The target was DNA-directed RNA polymerase subunit alpha from Pirellulales, possibly a single domain of it.

Target sequence: MSRIPLNQVELANQGMKDRLEMSTAEIGLAVRTTNCLEERGIFTVNDLLHCTREDLLSISNFGEKTLEEVYKSLEKIGFCRPVRPGRPR

Starting nanobody binder, numbered sequentially along the chain: EVQLVESGGGLVQAGGSLRLSCAASGSISGILRMGWYRQAPGKQRVVVASISTEGFPYYSNSVKGRFTISRDNAKNTVYLQMNSLKPEDTAVYYCWLLRPGLRQYWGQGTQVTVSS

The predicted pose of the binder on its target:
């Protein structure tokens, strides 16, 4: 049978929840970066995914280099960074 | 025009427990997280615990294992169960709410005092 077993769907969903629950420190961000995020109420991967690029760049002492650090850490655990409108994948 | 109303603070002996409540009302669509920060005299306000609308909790290292955060989405209310309280937990505890655009909202605070 070519259908995906229910167990595999549940395992994929659980893997996603586990990654979403990871703290900013657990994905390898610098302590300085984590402190900046936590001061603005961003504690987990799920929180980061709710932020726009503009949101993150509005944080004090949080510039393009820090943003690149965040996006690279998210990519390591399977989350693509935002793409520009109209850019094919 | 977000309103946050805290309750449950007070004076307790070390080793004791308190339960804080905070109810949110007003323009509260799209809540991302609710939780608690605290500020001791002369210190910066720091996170204690928070919980996302999806139910993902976060605890500072100083309270892990002693405090439990929970929420009632239907009532837009967050609770903080504080067990095994220490004098170091003495602070004003602020209910806190995060909405899209990193918009933060704060309650007036409730005093928690832990005596030895």
């Amino acid at each position: 049978m070519s259908r995906i077993p229910l167990n595999q769907v549940e395992l994929a969903n659980q893997g996603m929840k586990d990654r979403l629950e990871m703290s900013t420190a657990e994905i390898g961000l610098a302590v300085r970066t984590t402190n900046c995020l936590e001061e603005r109420g961003i504690f987990t991967v799920n929180d980061l995914l709710h932020c726009t690029r503009e949101d993150l760049l509005s944080i004090s002492n949080f510039g393009e280099k820090t943003l690149e650090e965040v996006y690279k850490s998210l990519e390591k655990i399977g989350f693509c960074r935002p793409v520009r409108p109209g850019r094919p994948r | 025009e977000v309103q946050l109303v805290e309750s449950g603070g007070g004076l307790v002996q070390a080793g004791g427990s308190l339960r804080l409540s905070c109810a949110a009302s007003g323009s509260i669509s799209g809540i991302l997280r609710m939780g608690w920060y605290r500020q001791a005299p002369g210190k910066q306000r720091v996170v204690v615990a928070s919980i996302s609308t999806e139910g993902f909790p976060y605890y500072s290292n100083s309270v892990k294992g002693r405090f439990t955060i929970s929420r009632d989405n239907a009532k837009n209310t967050v609770y903080l169960q504080m067990n095994s309280l220490k004098p170091e937990d003495t602070a004003v505890y602020y209910c806190w709410l995060l909405r899209p655009g990193l918009r933060q909202y704060w309650g007036q605070g409730t005093q928690v005092t832990v005596s030895s």

All structures and binding changes were computed by a predictive model, and none was measured.

The first mutant put serine in place of Leu98 and tyrosine in place of Leu102, both in the binder's CDR3, and predicted binding was down. Ser98 lost the leucine's contact with target Gly41. Tyr102 reached target Gly41, Cys51 and the Asp47 backbone, but gave up Asp55, Ile59 and a backbone hydrogen bond to Arg40. The starting design remained the template.

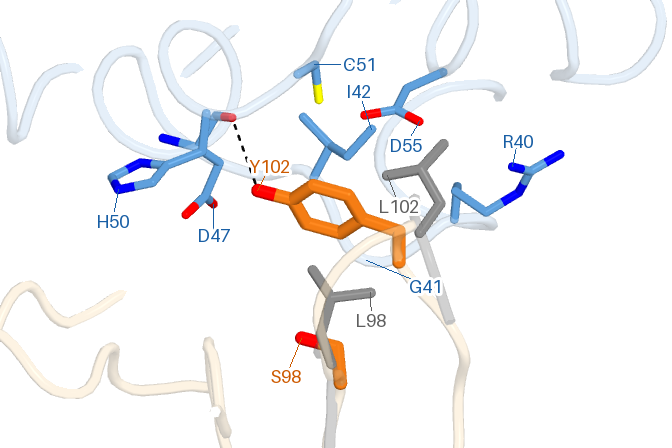
Tyr102 and Ser98 are shown near target Arg40, Gly41, Ile42 and Asp47, with old side chains gray, new ones orange and target residues blue. Dashes in these pictures mark polar contacts in a single prediction; the text counts only contacts that most of the models share.

With proline in place of Leu98 and alanine in place of Leu102, predicted affinity fell sharply, and no reliable complex was modelled. The leucines had covered target Arg40, Gly41 and Ile42. Alanine offers much less nonpolar surface and proline constrains the backbone, so either could have unseated CDR3.

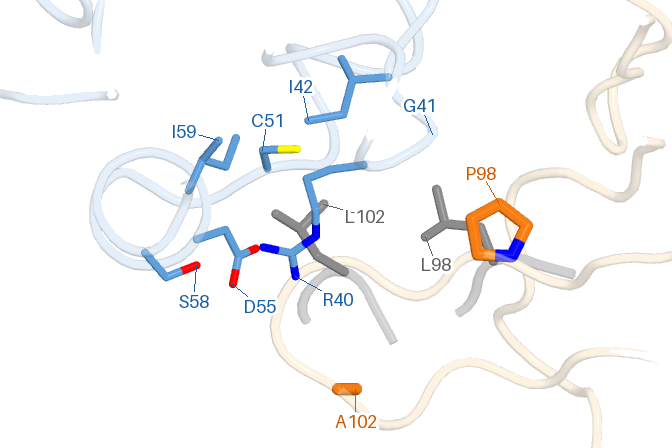
Ala102 and Pro98 are laid onto the template's pose near target Arg40, Gly41 and Ile42.

Lysine in place of Leu32 in CDR1, with arginine in place of Tyr58 in CDR2, was likely a major setback. Leu32 had rested against target His50, while Tyr58 had lain on target Phe43 and hydrogen-bonded to Glu38. The mutant could not be placed with confidence, perhaps because flexible, charged side chains substituted poorly for that packing.

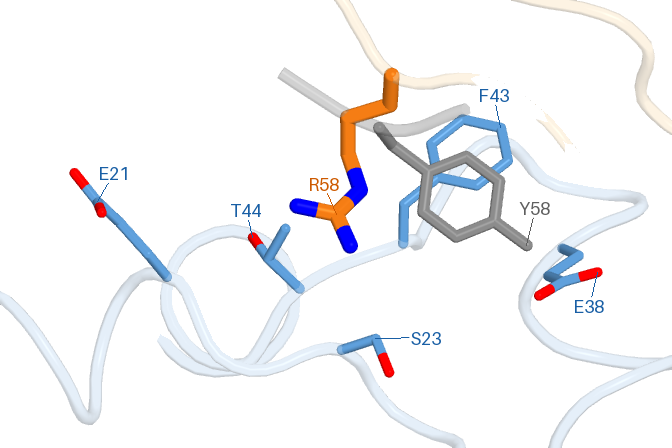
Arginine in place of Tyr58 is shown with target Glu21, Glu38 and Phe43.

For glutamine in place of Tyr58 and asparagine in place of framework-adjacent CDR3 residue Trp96, the call was that predicted binding was far down. Both rings had contacted target Phe43, and Trp96 also covered Gly41. No dependable pose emerged, which suggested that smaller polar amides could not shelter this hydrophobic patch.

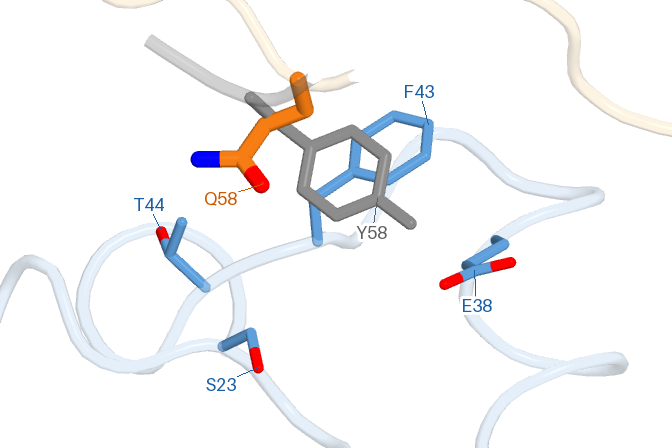
Glutamine in place of Tyr58 is shown with target Glu38, Phe43 and Thr44.

With serine in place of Gly30 and aspartate in place of Leu32, both in CDR1, modelled affinity fell. Position 30 had no lasting target contact in either form, and Asp32 only grazed target His50. Elsewhere, binder Tyr58 gained target Thr44, but Arg33 left Phe43, and Tyr37 and Tyr58 lost their hydrogen bonds to Glu38. The CDR1 edits may therefore have shifted the wider interface.

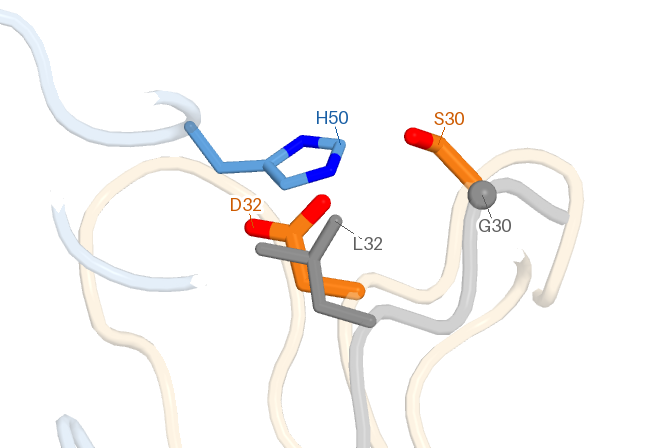
Asp32 and Ser30 are shown with target His50.

Glutamate in place of Phe56 and leucine in place of Tyr58 were predicted to be a severe setback, with no settled binding mode. In CDR2, Phe56 had lain against target Leu20, Glu21 and Asn46, where a new carboxylate would plausibly be repelled by Glu21. Leu58 stayed hydrophobic but had neither a ring for target Phe43 nor a hydroxyl for Glu38.

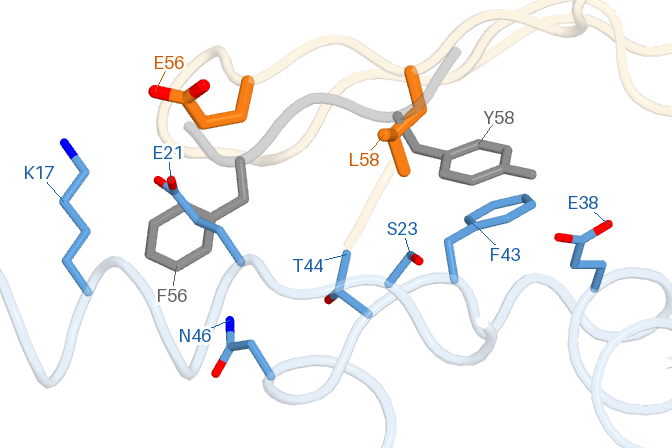
Leu58 and Glu56 are shown near target Glu21, Glu38, Phe43 and Asn46.

The next mutant carried aspartate in place of Ser50, phenylalanine in place of Tyr58 and serine in place of Trp96, and computed binding was sharply down. All three original residues had touched target Phe43. Phe58 kept a ring, but Asp50 brought charge to a nonpolar surface and Ser96 removed much of its cover. The pose was too uncertain to show which edit mattered most.

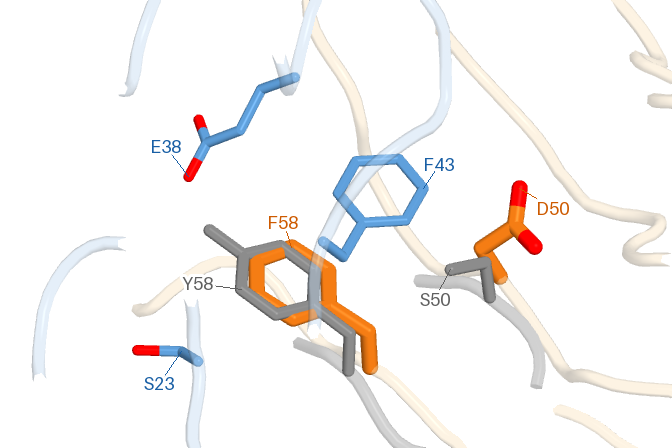
Phe58 and Asp50 are shown with target Ser23, Glu38 and Phe43.

With tyrosine in place of Phe56 and arginine in place of Pro100 in CDR3, predicted affinity rose. Tyr56 kept the contacts with target Leu20, Glu21 and Asn46 and added Lys17. Arg100 brushed target His50, whereas the proline had made no consistent contact. Binder Tyr37 lost its hydrogen bond to the target Glu38 backbone. These small changes did not clearly assign the gain, and both edits entered the template.

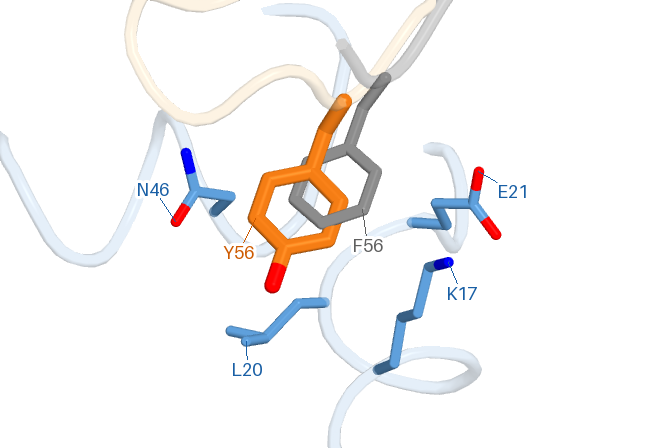
Tyrosine in place of Phe56 is shown with target Lys17, Leu20, Glu21 and Asn46.

Leucine in place of Ile31 in CDR1, with isoleucine in place of Pro57 in CDR2, was likely a setback. Neither residue at position 31 held a contact with the target, and Ile57 lost the proline's faint touch on target Thr44. The contacts did little to explain the decline, and the template was kept.

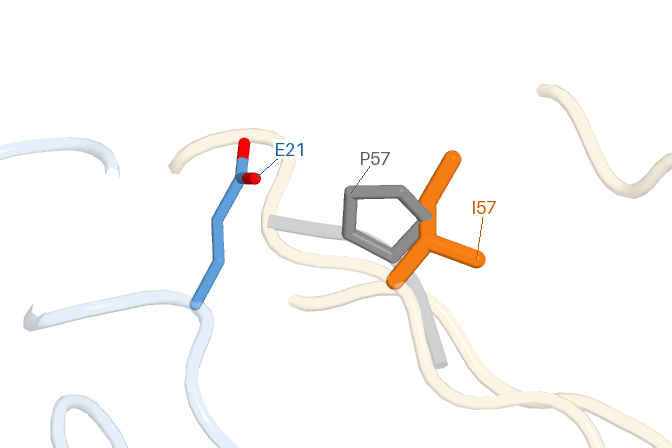
Isoleucine in place of Pro57 is shown with target Glu21.

For arginine in place of Glu54 and lysine in place of Tyr56, both in CDR2, predicted binding was far down, and no credible pose was found. Glu54 had hydrogen-bonded to target Asn46 and His50, an acceptor role that arginine's side chain cannot fill. Lys56 removed the ring from target Leu20 and may have brought like charge close to Lys17.

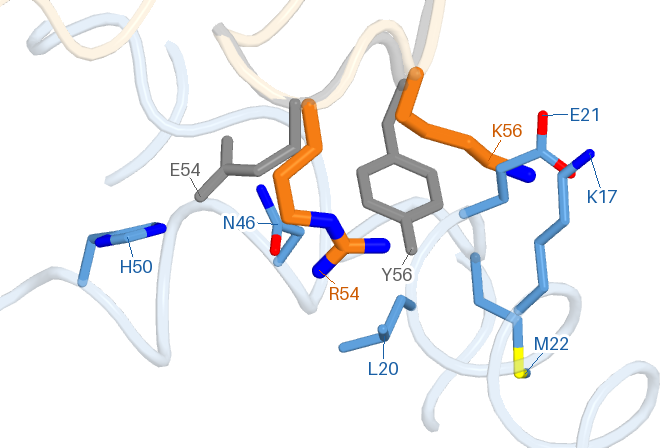
Lys56 and Arg54 are laid onto the template's pose near target Lys17, Leu20, Asn46 and His50.

With arginine in place of Leu98 and aspartate in place of Arg99, both in CDR3, modelled affinity rose. Arg98 still lay against target Gly41, and it added a hydrogen bond to that residue's backbone and a salt bridge with Asp47. Position 99 stayed clear of the target. The new polar bonds probably outweighed the packing lost between binder Leu32 and target His50 and between binder Leu102 and target Ile59. This mutant became the template.

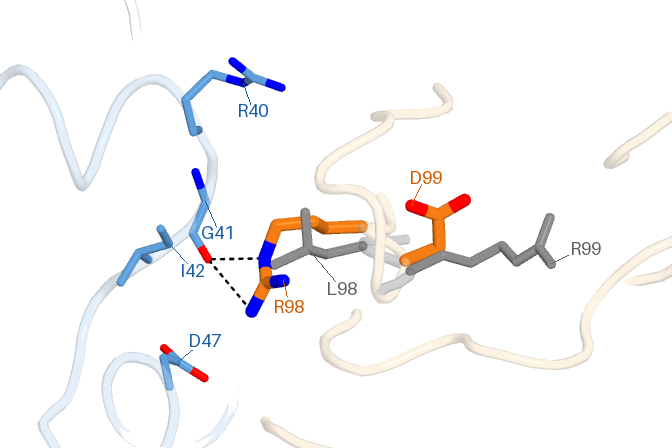
Arg98 and Asp99 are shown with target Arg40, Gly41, Ile42 and Asp47.

Leucine in place of Arg33, isoleucine in place of Tyr56 and aspartate in place of Arg98 were together a large predicted setback, leaving no trustworthy pose. Arg33, in CDR1, had contacted target Phe43 and hydrogen-bonded to Thr44, and both arginines had formed salt bridges with Asp47. The edits stripped that acid of these partners and probably set a like charge beside it, while also removing the ring over target Leu20.

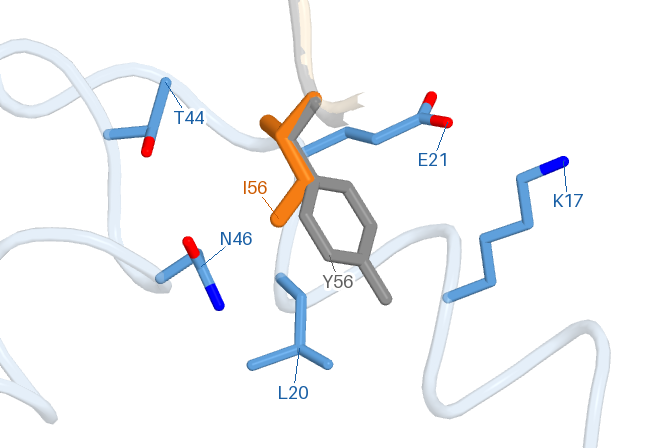
Isoleucine in place of Tyr56 is laid onto the template's pose near target Lys17, Leu20, Glu21 and Asn46.

For phenylalanine in place of Tyr56, leucine in place of Arg98 and alanine in place of Asp99, computed binding was down. Phe56 touched the same target residues as tyrosine, including Lys17, and Ala99 made no contact. Leu98 stayed on target Gly41 but lost the hydrogen bond and the Asp47 salt bridge. Packing on target His50 and Ile59 returned, while binder Tyr58 left Ser23. The result supported a role for Arg98 without isolating it.

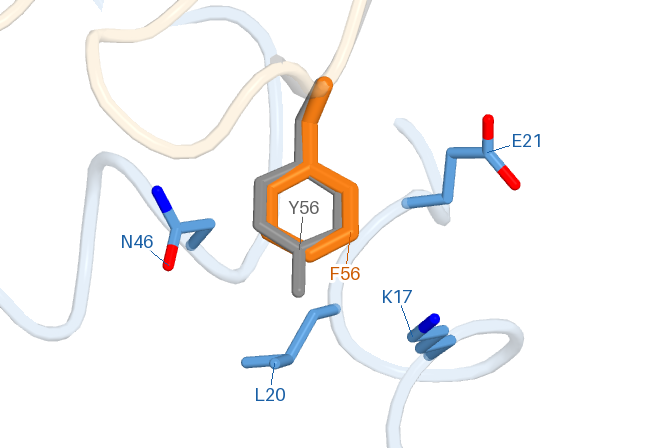
Phenylalanine in place of Tyr56 is shown with target Lys17, Leu20, Glu21 and Asn46.

With leucine in place of Ile31, asparagine in place of Leu32 and arginine in place of Pro57, predicted affinity rose. Leu31 now settled against target His50, while Asn32 gave up a marginal contact there. Arg57 formed a salt bridge with target Glu21 and hydrogen-bonded to it through its own backbone, which proline cannot do as a donor. Binder Ser50 also regained target Phe43. Leu31 had made no contact in the earlier Ile57 mutant, so its role seemed to depend on the accompanying edits. All three were carried into the template.

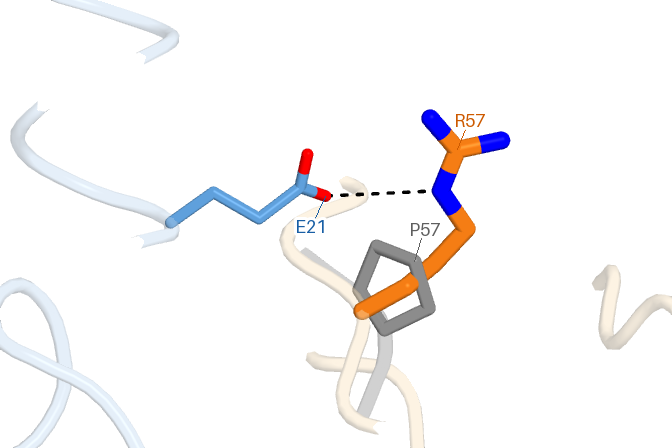
Arginine in place of Pro57 is shown with target Glu21.

Lysine in place of Arg33 and glutamine in place of Glu54 were likely a major setback. Lys33 kept the bonds to target Thr44 and Asp47 but lost Phe43, and Gln54 only skimmed Asn46 and His50. Binder Leu31 left His50 and Arg57 lost its salt bridge, although Tyr37 and Tyr58 picked up target Phe43 and Thr44, respectively. Arginine's flat guanidinium, glutamate's charge or both appeared to matter, despite the conservative edits.

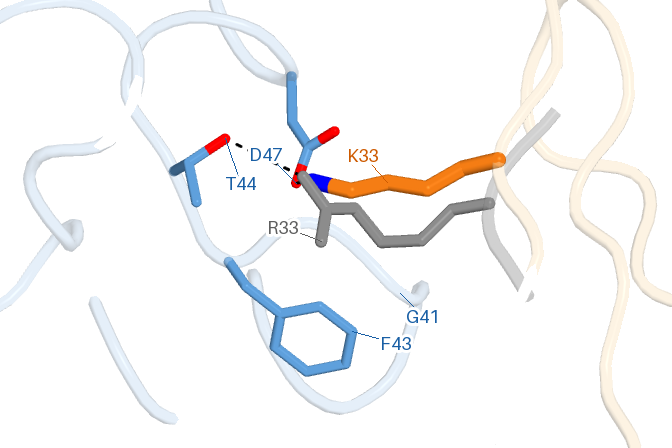
Lysine in place of Arg33 is shown with target Gly41, Phe43, Thr44 and Asp47.

For threonine in place of Ser50 in CDR2 and leucine in place of Gln104 in CDR3, predicted binding was about flat. Thr50 sat on target Phe43 as serine had. Leu104 traded a hydrogen bond to the target Glu39 backbone for glancing contacts with Glu39, Arg40 and Gly41, and binder Arg57 lost its salt bridge with Glu21. These losses were either minor or offset, and the template was retained.

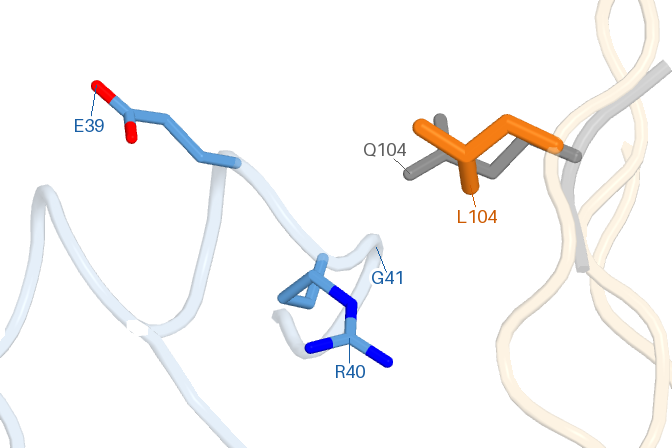
Leucine in place of Gln104 is shown with target Glu39, Arg40 and Gly41.

The best design overall carried Leu31, Asn32, Tyr56, Arg57, Arg98, Asp99 and Arg100. It had a confidently modelled interface and was predicted to bind far better than the starting nanobody.

Final sequence: EVQLVESGGGLVQAGGSLRLSCAASGSISGLNRMGWYRQAPGKQRVVVASISTEGYRYYSNSVKGRFTISRDNAKNTVYLQMNSLKPEDTAVYYCWLRDRGLRQYWGQGTQVTVSS

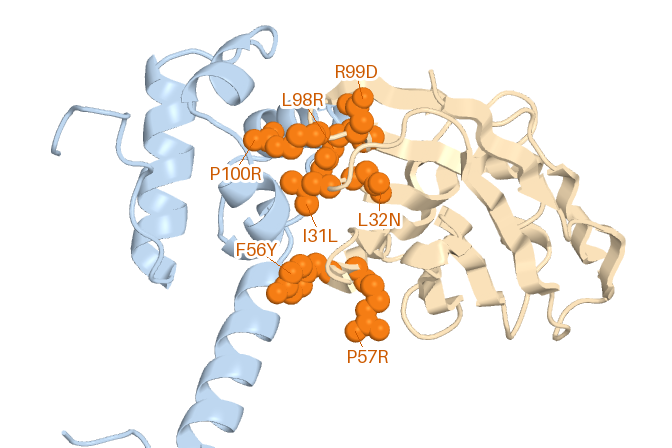
The final complex is shown with the target pale blue, the binder pale orange and the side chains that differ from the start as orange spheres.

The predictions favored a binder that covered target Phe43 and Gly41 and paired arginines with the surrounding acids. Binder Tyr58 and Trp96 supplied aromatic cover, supported by Val47 and a small, neutral residue at position 50. Arg33 and Arg98 engaged target Asp47, Arg57 engaged Glu21, and in the final model Arg100 reached Asp55 and the His50 backbone. Position 56 suited an aromatic ring over target Leu20, and Glu54 provided hydrogen bonds to Asn46 and His50. Leucines at binder positions 31 and 102 lay against target His50 and against Arg40 and Ile42, respectively, while position 104 appeared more tolerant.

Because edits were always combined, these preferences remained inferences. The predictions argued against removing the rings at binder positions 56, 58 and 96, placing acids near target Glu21, Phe43 or Asp47, shrinking both CDR3 leucines at once, and replacing binder Arg33 and Glu54 even with close chemical relatives.